# Reading a Nanobody Interface, One Mutation at a Time

The target is a DNA-directed DNA polymerase from an Actinomycetota bacterium, or possibly one domain of it. The site is a largely helical surface with adjoining loops, where hydrophobic side chains lie among charged ones. Every structure and binding effect here is a computed prediction, not an experimental finding.

Target sequence: MEDRFKSRRRRVLFDQFDRICLDLTGFYRDVLAVQVGSDAELINSELRPQIEKLAAIGTVTDTIGRIDAIKQARDQLYANVTPLLVFESLFVGLRDARLLVAG

Starting nanobody (VHH): QVQLVESGGGLVQAGGSLRLSCAASGYTLGNYFVGWFRQAPGKEREGVAAMMEDLGIILYADSVKGRFTISRDKGKNTVYLQMDSLKPEDTATYYCAAYVRLSSGLSSLQWGQGTQVTVSS

Here is the predicted structure of the unmutated complex.
């Protein structure tokens, strides 16, 4: 018996989480650009005030760690880890990035 | 054990050039983050150049743009910083950094010991 409904739901969640990961990567790339003092154009130029505020609060090390956590989440999605577990693990990692890098 | 070792620093006259190298051992650098940072006495460590090939990204601090070039040689497991048109303001200890994923599953930003660059006028 096929589980088409479960397969479609997993595909929809996969696409949603993958898109969120791509958007977050672009956002933190912009934060890194500001933190390095680069004049590179921002992907999210309309969010410049928010990007600059976050860049000032965090460190380059925090930002690098967050970008890598997102990359690992995408790797997990492509390895067929359950999307909700991937999402939960990602947000724990983004919250605690400072502790992981320090440690 | 992962180690990053910088070399190529020294004393140079303003307008001169240096090429810094950062050799990695105990880990093969992937396409993740590699970068160069610097710290002058009494100042905070600041970013100089960053490369994330997985994302197609190269960034330079505005103060070094057009004068410094980050590159790498994957066959030699080494990251470079070519520094041209050096100014006294570039005087600092230069550190390379790479983001490493360990076999234990832990990931961290690994730092080298640093190499001194002194630019005299």
């Amino acid at each position: 018996m096929e589980d088409r409904f479960k397969s479609r739901r997993r595909r929809v969640l996969f696409d949603q989480f993958d898109r969120i990961c791509l958007d977050l990567t672009g956002f933190y790339r912009d934060v890194l650009a500001v933190q390095v003092g680069s004049d590179a154009e921002l992907i999210n130029s309309e969010l410049r005030p928010q990007i600059e505020k976050l860049a000032a609060i965090g460190t380059v090390t925090d930002t690098i760690g967050r970008i890598d956590a997102i990359k690992q989440a995408r790797d997990q999605l492509y390895a067929n880890v359950t999307p909700l577990l991937v999402f939960e693990s990602l947000f724990v990692g983004l919250r605690d990035a400072r502790l992981l890098v320090a440690g | 054990q992962v180690q990053l070792v910088e070399s190529g620093g020294g004393l140079v006259q303003a307008g001169g050039s240096l090429r810094l190298s950062c050799a990695a051992s105990g880990y093969t650098l992937g396409n993740y983050f590699v970068g160069w940072f610097r710290q002058a006495p009494g100042k905070e460590r600041e970013g100089v150049a960053a490369m994330m090939e997985d994302l197609g990204i190269i960034l330079y601090a505005d103060s070094v743009k057009g004068r410094f070039t980050i590159s790498r040689d994957k066959g030699k497991n080494t990251v470079y910083l070519q520094m041209d048109s050096l100014k006294p303001e570039d005087t600092a200890t230069y550190y390379c950094a790479a983001y490493v994923r360990l076999s234990s599953g832990l990931s961290s930003l690994q730092w080298g010991q640093g190499t001194q660059v002194t630019v005299s006028s």

Numbering runs sequentially along each chain, without an antibody numbering scheme. Target residues are always labelled as such; all others belong to the binder, which initially meets the target through its framework and its three variable loops, CDR1 to CDR3. Each design adds one mutation to the parent sequence, meaning the best design so far, and is compared with it.

## Design 1: Met52Ser

Q: Met52, in CDR2, rests against target Leu32 and Ile67. Is any binding penalty predicted from Met52Ser?

A: Yes, a large one, so the parent sequence stays. No reliable binding arrangement emerges. Serine is probably too short to cover the hydrophobic surface that methionine reaches.

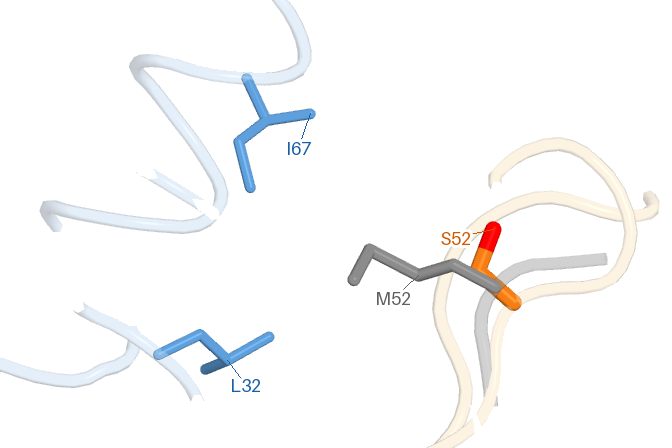
Met52Ser is shown with the old side chain in gray, the new one in orange, and target Leu32 and Ile67 in blue. These views use one predicted model apiece and draw its polar contacts as dashes; the text counts only contacts that most of the models share.

## Design 2: Met52Lys

Q: Would Met52Lys, replacing the same contact with target Leu32 and Ile67, tighten or loosen the modelled grip?

A: Loosen it, and methionine stays. The binder cannot be placed with confidence. Lysine has the length, but its positive charge may be costly to bury beside hydrophobic residues and near target Lys71.

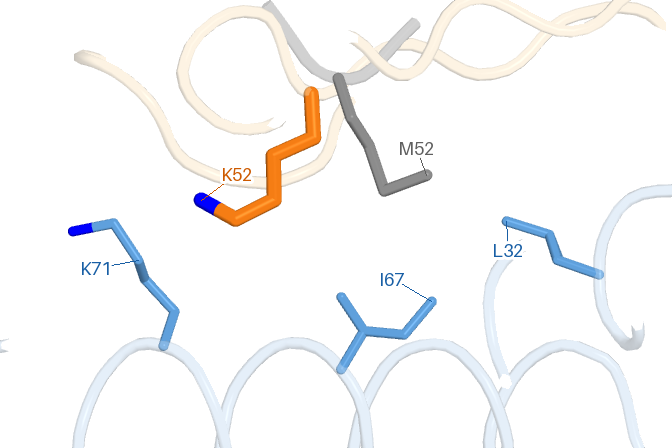
Met52Lys is shown with target Leu32, Ile67 and Lys71.

## Design 3: Tyr99Val

Q: Tyr99, in CDR3, lies across target Ile64, Gly65 and Asp68. What is the verdict on Tyr99Val: tighter, looser, or the same predicted binding?

A: Much tighter, and this becomes the parent sequence. Valine only grazes target Ile64, Asp68 and Leu100, and Asp54 stops packing against target Lys71. However, Leu106 now meets target Val101, and Ser107 hydrogen-bonds to target Asp68 and Gln72. Removing the bulky ring may let the rest of CDR3 settle onto the surface.

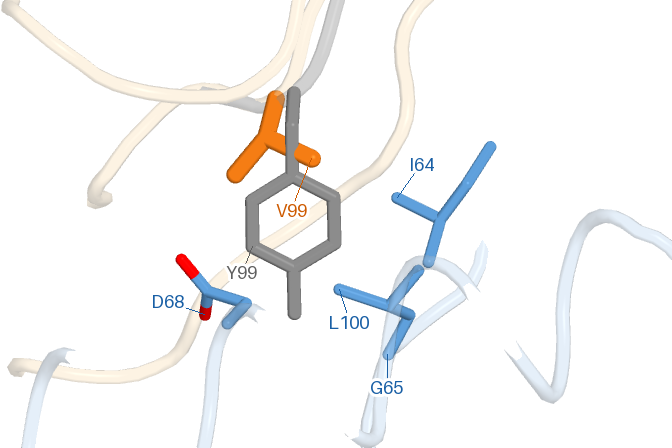
Tyr99Val is shown with target Ile64, Gly65, Asp68 and Leu100.

## Design 4: Arg101Leu

Q: Arg101, in CDR3, forms a salt bridge with target Asp68 and leans on target Gln72. Does Arg101Leu rate as positive, negative, or null for predicted affinity?

A: Strongly negative, most likely, so arginine stays. No convincing complex is predicted. Leucine cannot pair with a carboxylate, and it probably suits this polar patch poorly.

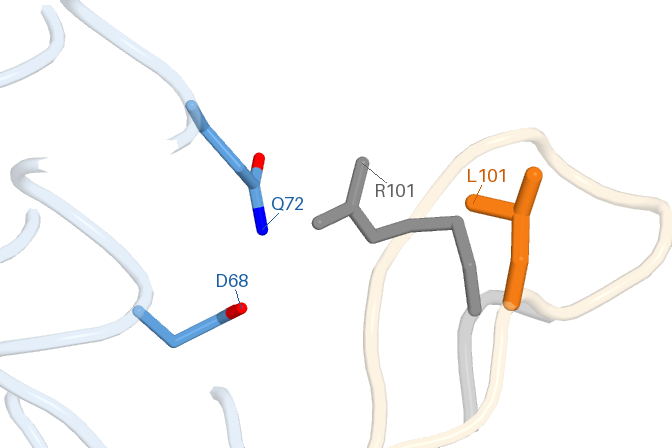
Arg101Leu appears beside target Asp68 and Gln72.

## Design 5: Phe33Gly

Q: Phe33, in CDR1, presses on target Ile64. Should we expect any binding penalty from Phe33Gly?

A: Yes, a heavy one in the prediction, and the mutation is dropped. The binder's placement becomes uncertain. Glycine removes the side chain and frees the backbone, plausibly leaving a gap over a hydrophobic part of the target.

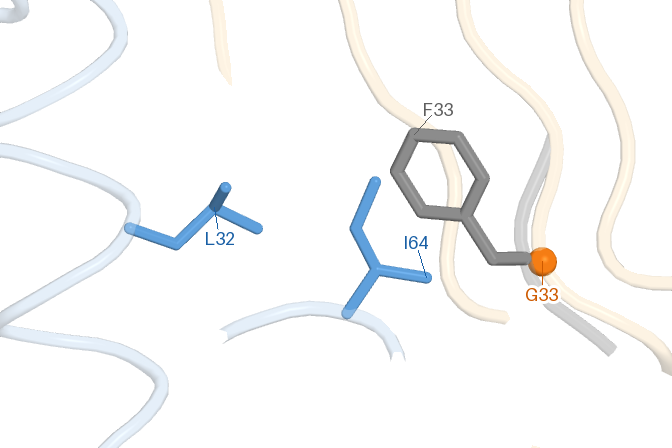
Phe33Gly is laid onto the parent's pose, with target Leu32 and Ile64.

## Design 6: Gln110Ile

Q: Gln110, in CDR3, just brushes target Gly103. Would Gln110Ile tighten or loosen the computed grip?

A: Neither, likely, and the parent sequence stands. Isoleucine makes fuller contact with target Gly103, but a glycine at the end of the chain presumably offers little surface worth burying.

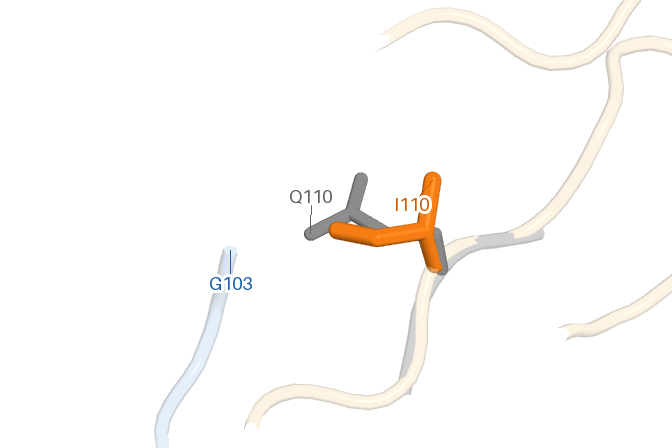
Gln110Ile appears beside target Gly103.

## Design 7: Ile57Leu

Q: Ile57, in CDR2, sits against target Arg29 and Ile67. Your verdict on Ile57Leu: is modelled binding tighter, looser, or the same?

A: Far looser, so isoleucine remains. The prediction yields no dependable pose. These side chains are isomers, which points to shape: moving the branch one carbon outward may spoil a close fit.

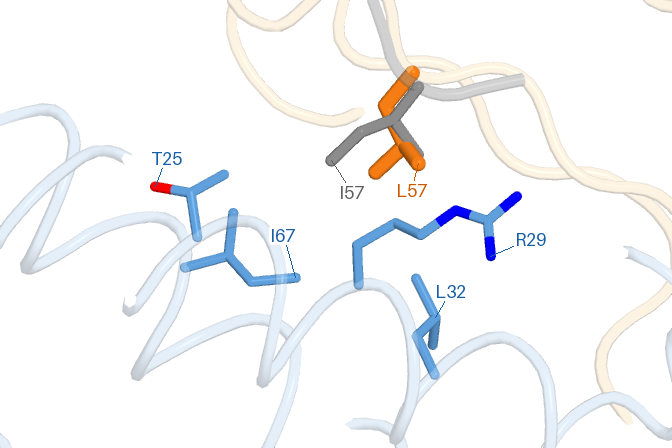
Ile57Leu is shown with target Thr25, Arg29, Leu32 and Ile67.

## Design 8: Phe33Val

Q: Return to Phe33 and its contact with target Ile64. How does Phe33Val rate for computed affinity: positive, negative, or null?

A: Very negative, most likely, and the mutation is discarded. There is no trustworthy complex to inspect. Valine is hydrophobic, but probably too small to fill the space the ring occupies.

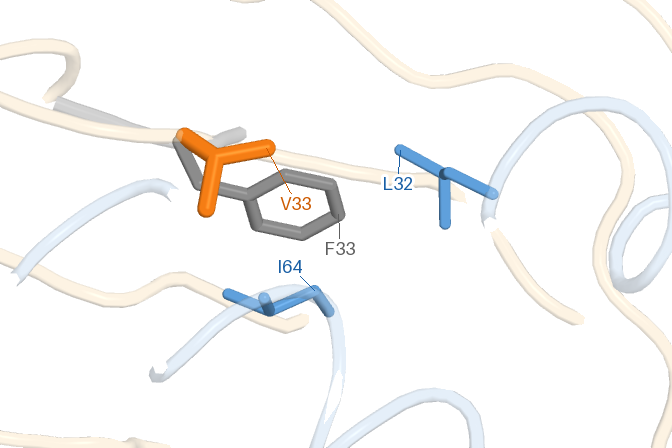
Phe33Val is overlaid on the parent's pose, with target Leu32 and Ile64.

## Design 9: Leu109Ile

Q: Leu109, in CDR3, contacts target Thr61. Any predicted binding penalty from Leu109Ile?

A: None to speak of, and no bonus either, so leucine stays. Isoleucine meets target Leu100 instead, while Leu106 loses its contact with target Val101. The loop seems able to rearrange its packing at little cost.

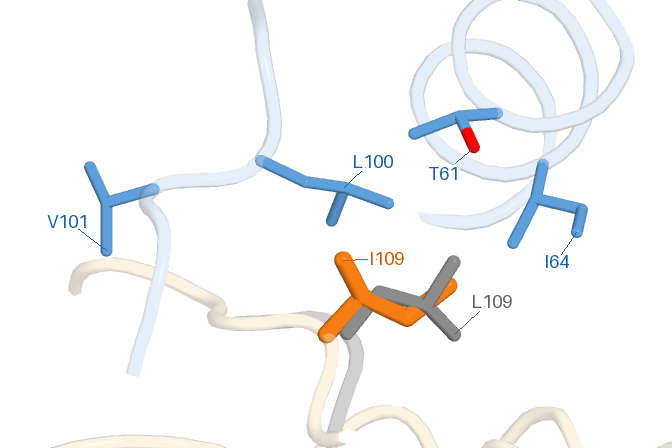
Leu109Ile is shown with target Thr61, Ile64, Leu100 and Val101.

## Design 10: Tyr32Ile

Q: Tyr32, in CDR1, lies along target Lys71. Would Tyr32Ile tighten or loosen the predicted grip?

A: Loosen it greatly, and the parent sequence is kept. No pose is well supported, so contacts cannot explain the result. One possibility is that a wholly nonpolar side chain, branched next to the backbone, fits badly by this charged surface.

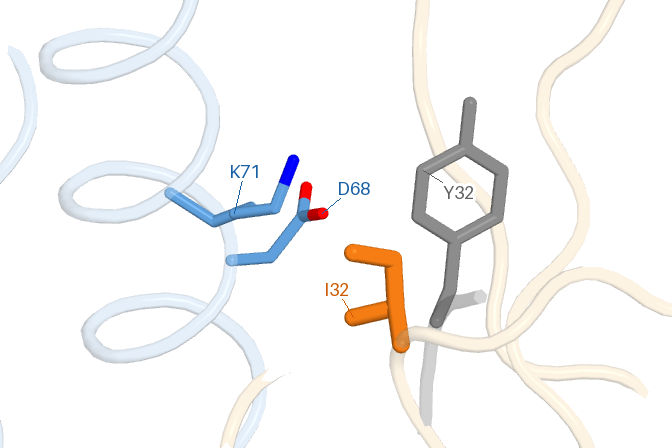
Tyr32Ile appears with target Asp68 and Lys71.

## Design 11: Tyr32Asn

Q: Tyr32Asn replaces the same ring beside target Lys71. What is your verdict: tighter, looser, or the same computed binding?

A: Tighter, and Tyr32Asn joins Tyr99Val in the parent sequence. Asparagine hardly reaches target Lys71. Elsewhere, Val99 settles against target Asp68 and Leu109 against target Ile64, although Arg101 loses its salt bridge to target Asp68. A small polar residue may suit these charged surroundings while letting other positions move closer.

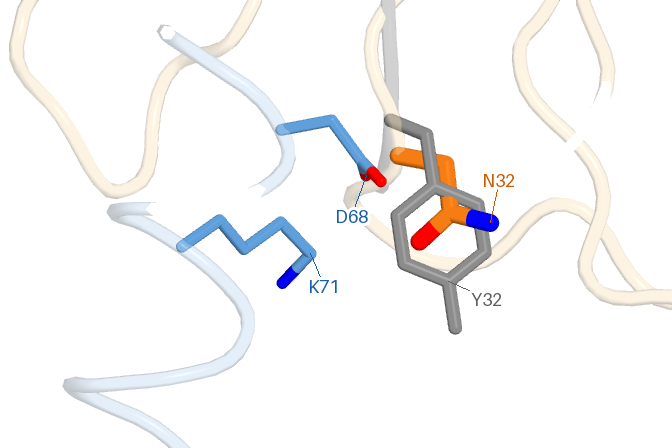
Tyr32Asn appears with target Asp68 and Lys71.

## Design 12: Met52Gln

Q: In the current parent sequence, Met52 touches target Ile67 and Lys71. Would you rate Met52Gln positive, negative, or null for predicted affinity?

A: Positive, most likely, and it is carried forward. Glutamine keeps both contacts, Leu55 gains packing against target Ile67 and Ile70, and Arg101 recovers its salt bridge to target Asp68. Set beside serine and lysine, this suggests that the position needs methionine's reach without a charge, and that a polar tip is acceptable.

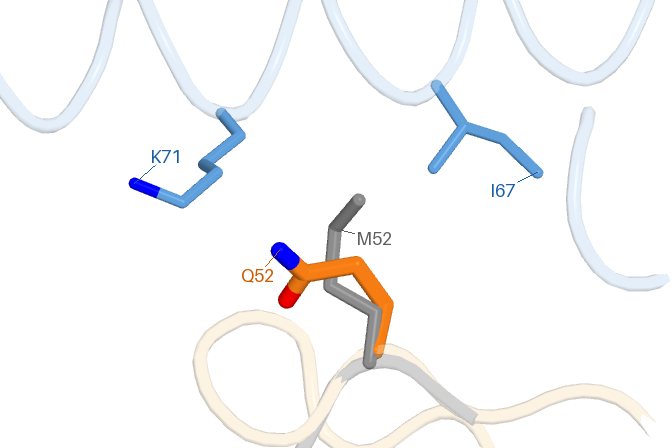
Met52Gln is shown with target Ile67 and Lys71.

## Design 13: Gln110Thr

Q: Gln110 still makes only glancing contact with target Gly103. Is there any computed binding penalty from Gln110Thr?

A: Essentially none, and no bonus, so glutamine stays. Threonine has no lasting contact with the target, and the salt bridge from Arg101 to target Asp68 disappears. That bridge seems dispensable, so its loss alone probably does not explain Arg101Leu.

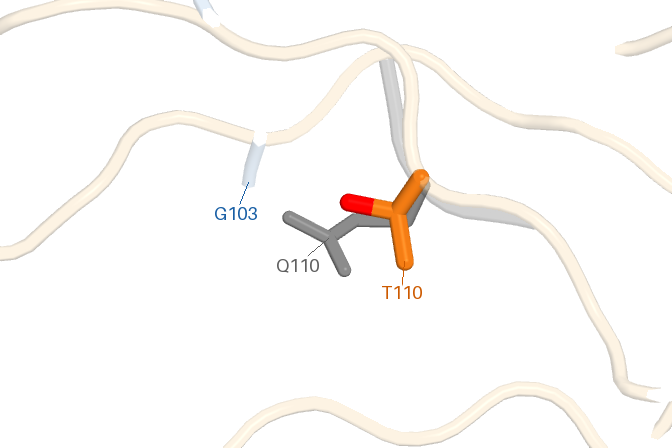
Gln110Thr appears beside target Gly103.

## Design 14: Ser107Gly

Q: Ser107, in CDR3, hydrogen-bonds to target Asp68 and Gln72, and its backbone pairs with that of target Val101. Would Ser107Gly tighten or loosen the modelled grip?

A: Probably neither, and serine is retained. Glycine gives up those bonds and merely skims target Leu99 and Leu100, while Leu109 gains contact with target Thr61. The hydrogen bonds may bring little net benefit, since water can satisfy the same groups.

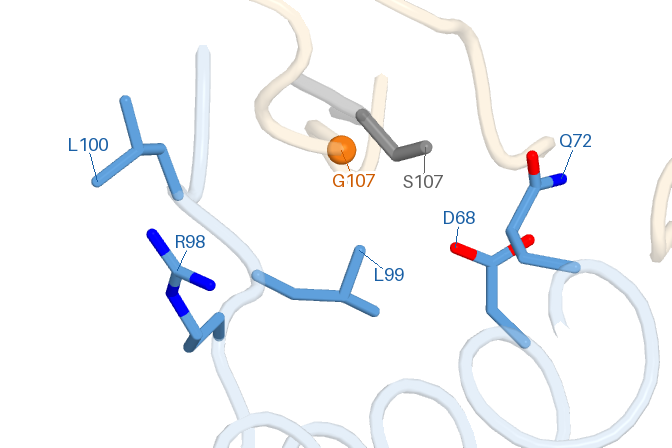
Ser107Gly is shown with target Asp68, Gln72, Arg98, Leu99 and Leu100.

## Design 15: Asp54Tyr

Q: Asp54, in CDR2, forms a salt bridge with target Lys71 but sits near the like charge of target Asp75. A verdict on Asp54Tyr: tighter, looser, or the same predicted binding?

A: About the same, so the parent sequence holds. Tyrosine lies against target Lys71 and Arg74. Asn31 and Asn32 gain hydrogen bonds to target Lys71, while Gln52 stops packing against it. The new contacts and relief from repulsion may roughly repay what is lost.

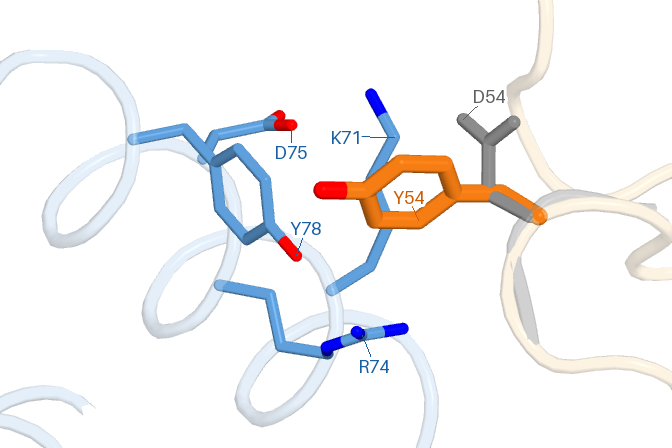
Asp54Tyr is shown with target Lys71, Arg74, Asp75 and Tyr78.

## Design 16: Phe33Leu

Q: Phe33 now touches both Leu32 and Ile64 of the target. Is Phe33Leu positive, negative, or null for expected affinity?

A: Sharply negative, most likely, and phenylalanine stays. The binder has no well-defined position on the target. With glycine, valine and leucine all faring badly, the ring's size and flat shape appear to matter beyond simple hydrophobicity.

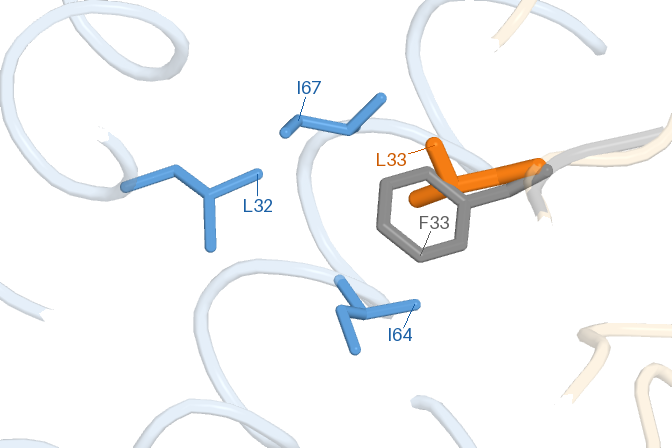
Phe33Leu is laid onto the parent's pose, with target Leu32, Ile64 and Ile67.

## Design 17: Ser107Tyr

Q: Consider Ser107 again, with its hydrogen bonds to target Asp68, Gln72 and Val101. Any modelled binding penalty from Ser107Tyr?

A: Yes, a large one, and the mutation is left behind. The binder adopts a different pose, with tyrosine against target Arg19, Ile20 and Asp23 and a backbone hydrogen bond to that aspartate. Since glycine is tolerated, the likely trouble is that the ring has no room in the original arrangement.

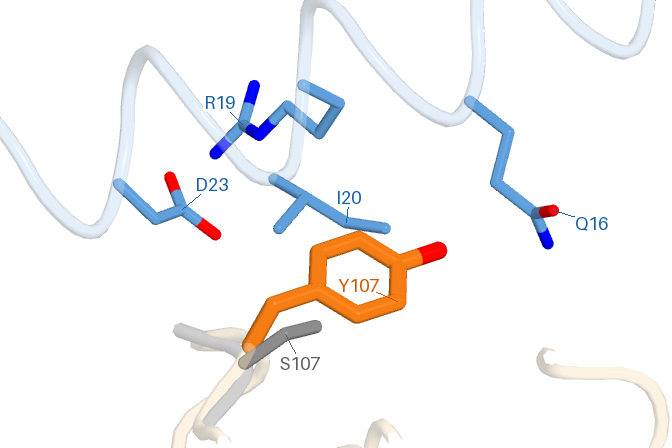
Ser107Tyr is shown with the old binder laid onto the new pose, beside target Gln16, Arg19, Ile20 and Asp23.

## Design 18: Leu106Asp

Q: Leu106, in CDR3, rests on target Val101. Would Leu106Asp tighten or loosen the predicted grip?

A: Neither, likely, and leucine stays. Aspartate keeps the contact with target Val101. Tolerance of so different a side chain suggests a position partly exposed to water.

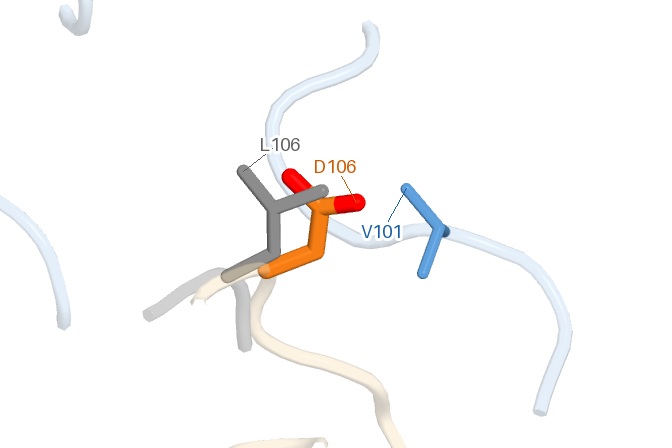
Leu106Asp appears beside target Val101.

## What this target wants from a binder

The best sequence overall is Design 12, which carries Tyr32Asn, Met52Gln and Tyr99Val. It is predicted to bind far better than the starting nanobody, and its interface is modelled with confidence.

Final sequence: QVQLVESGGGLVQAGGSLRLSCAASGYTLGNNFVGWFRQAPGKEREGVAAMQEDLGIILYADSVKGRFTISRDKGKNTVYLQMDSLKPEDTATYYCAAVVRLSSGLSSLQWGQGTQVTVSS

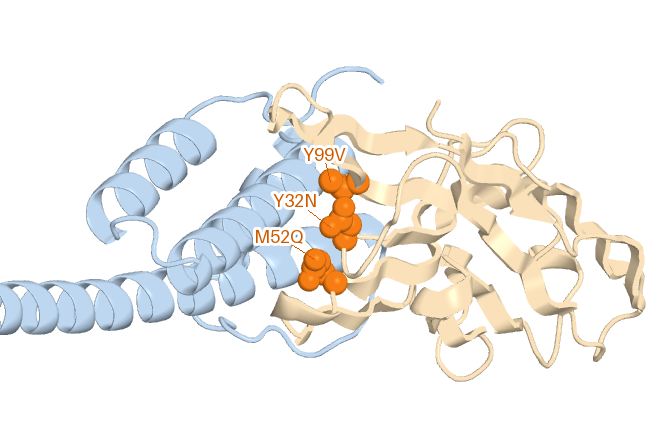
The whole final complex is shown with the target in pale blue, the binder in pale orange, and the side chains that differ from the start as orange spheres.

The predictions favor closely fitted packing over target Leu32, Ile64 and Ile67. That means phenylalanine at binder position 33, isoleucine at 57, and a long, uncharged side chain at 52, where glutamine does best of those tried. Leu55 and Leu59 extend this surface. In the framework, Phe37 covers target Val60, while Tyr60, Asp62 and Lys65 make polar contacts with the target loop from Gly37 to Asp39. These supporting positions remain untested.

Near target Asp68, Lys71 and Gln72, the predictions prefer asparagine at binder position 32 and valine at 99 to the original tyrosines, apparently because less bulk lets other residues engage. They also favor arginine over leucine at 101 and a small residue at 107. Binder positions 54, 106, 109 and 110 accept the mutations tried without clear gain or loss.

The changes to avoid, by these predictions, are smaller nonaromatic residues at binder position 33, serine or lysine at 52, leucine at 57 or 101, isoleucine at 32, and a bulky ring at 107.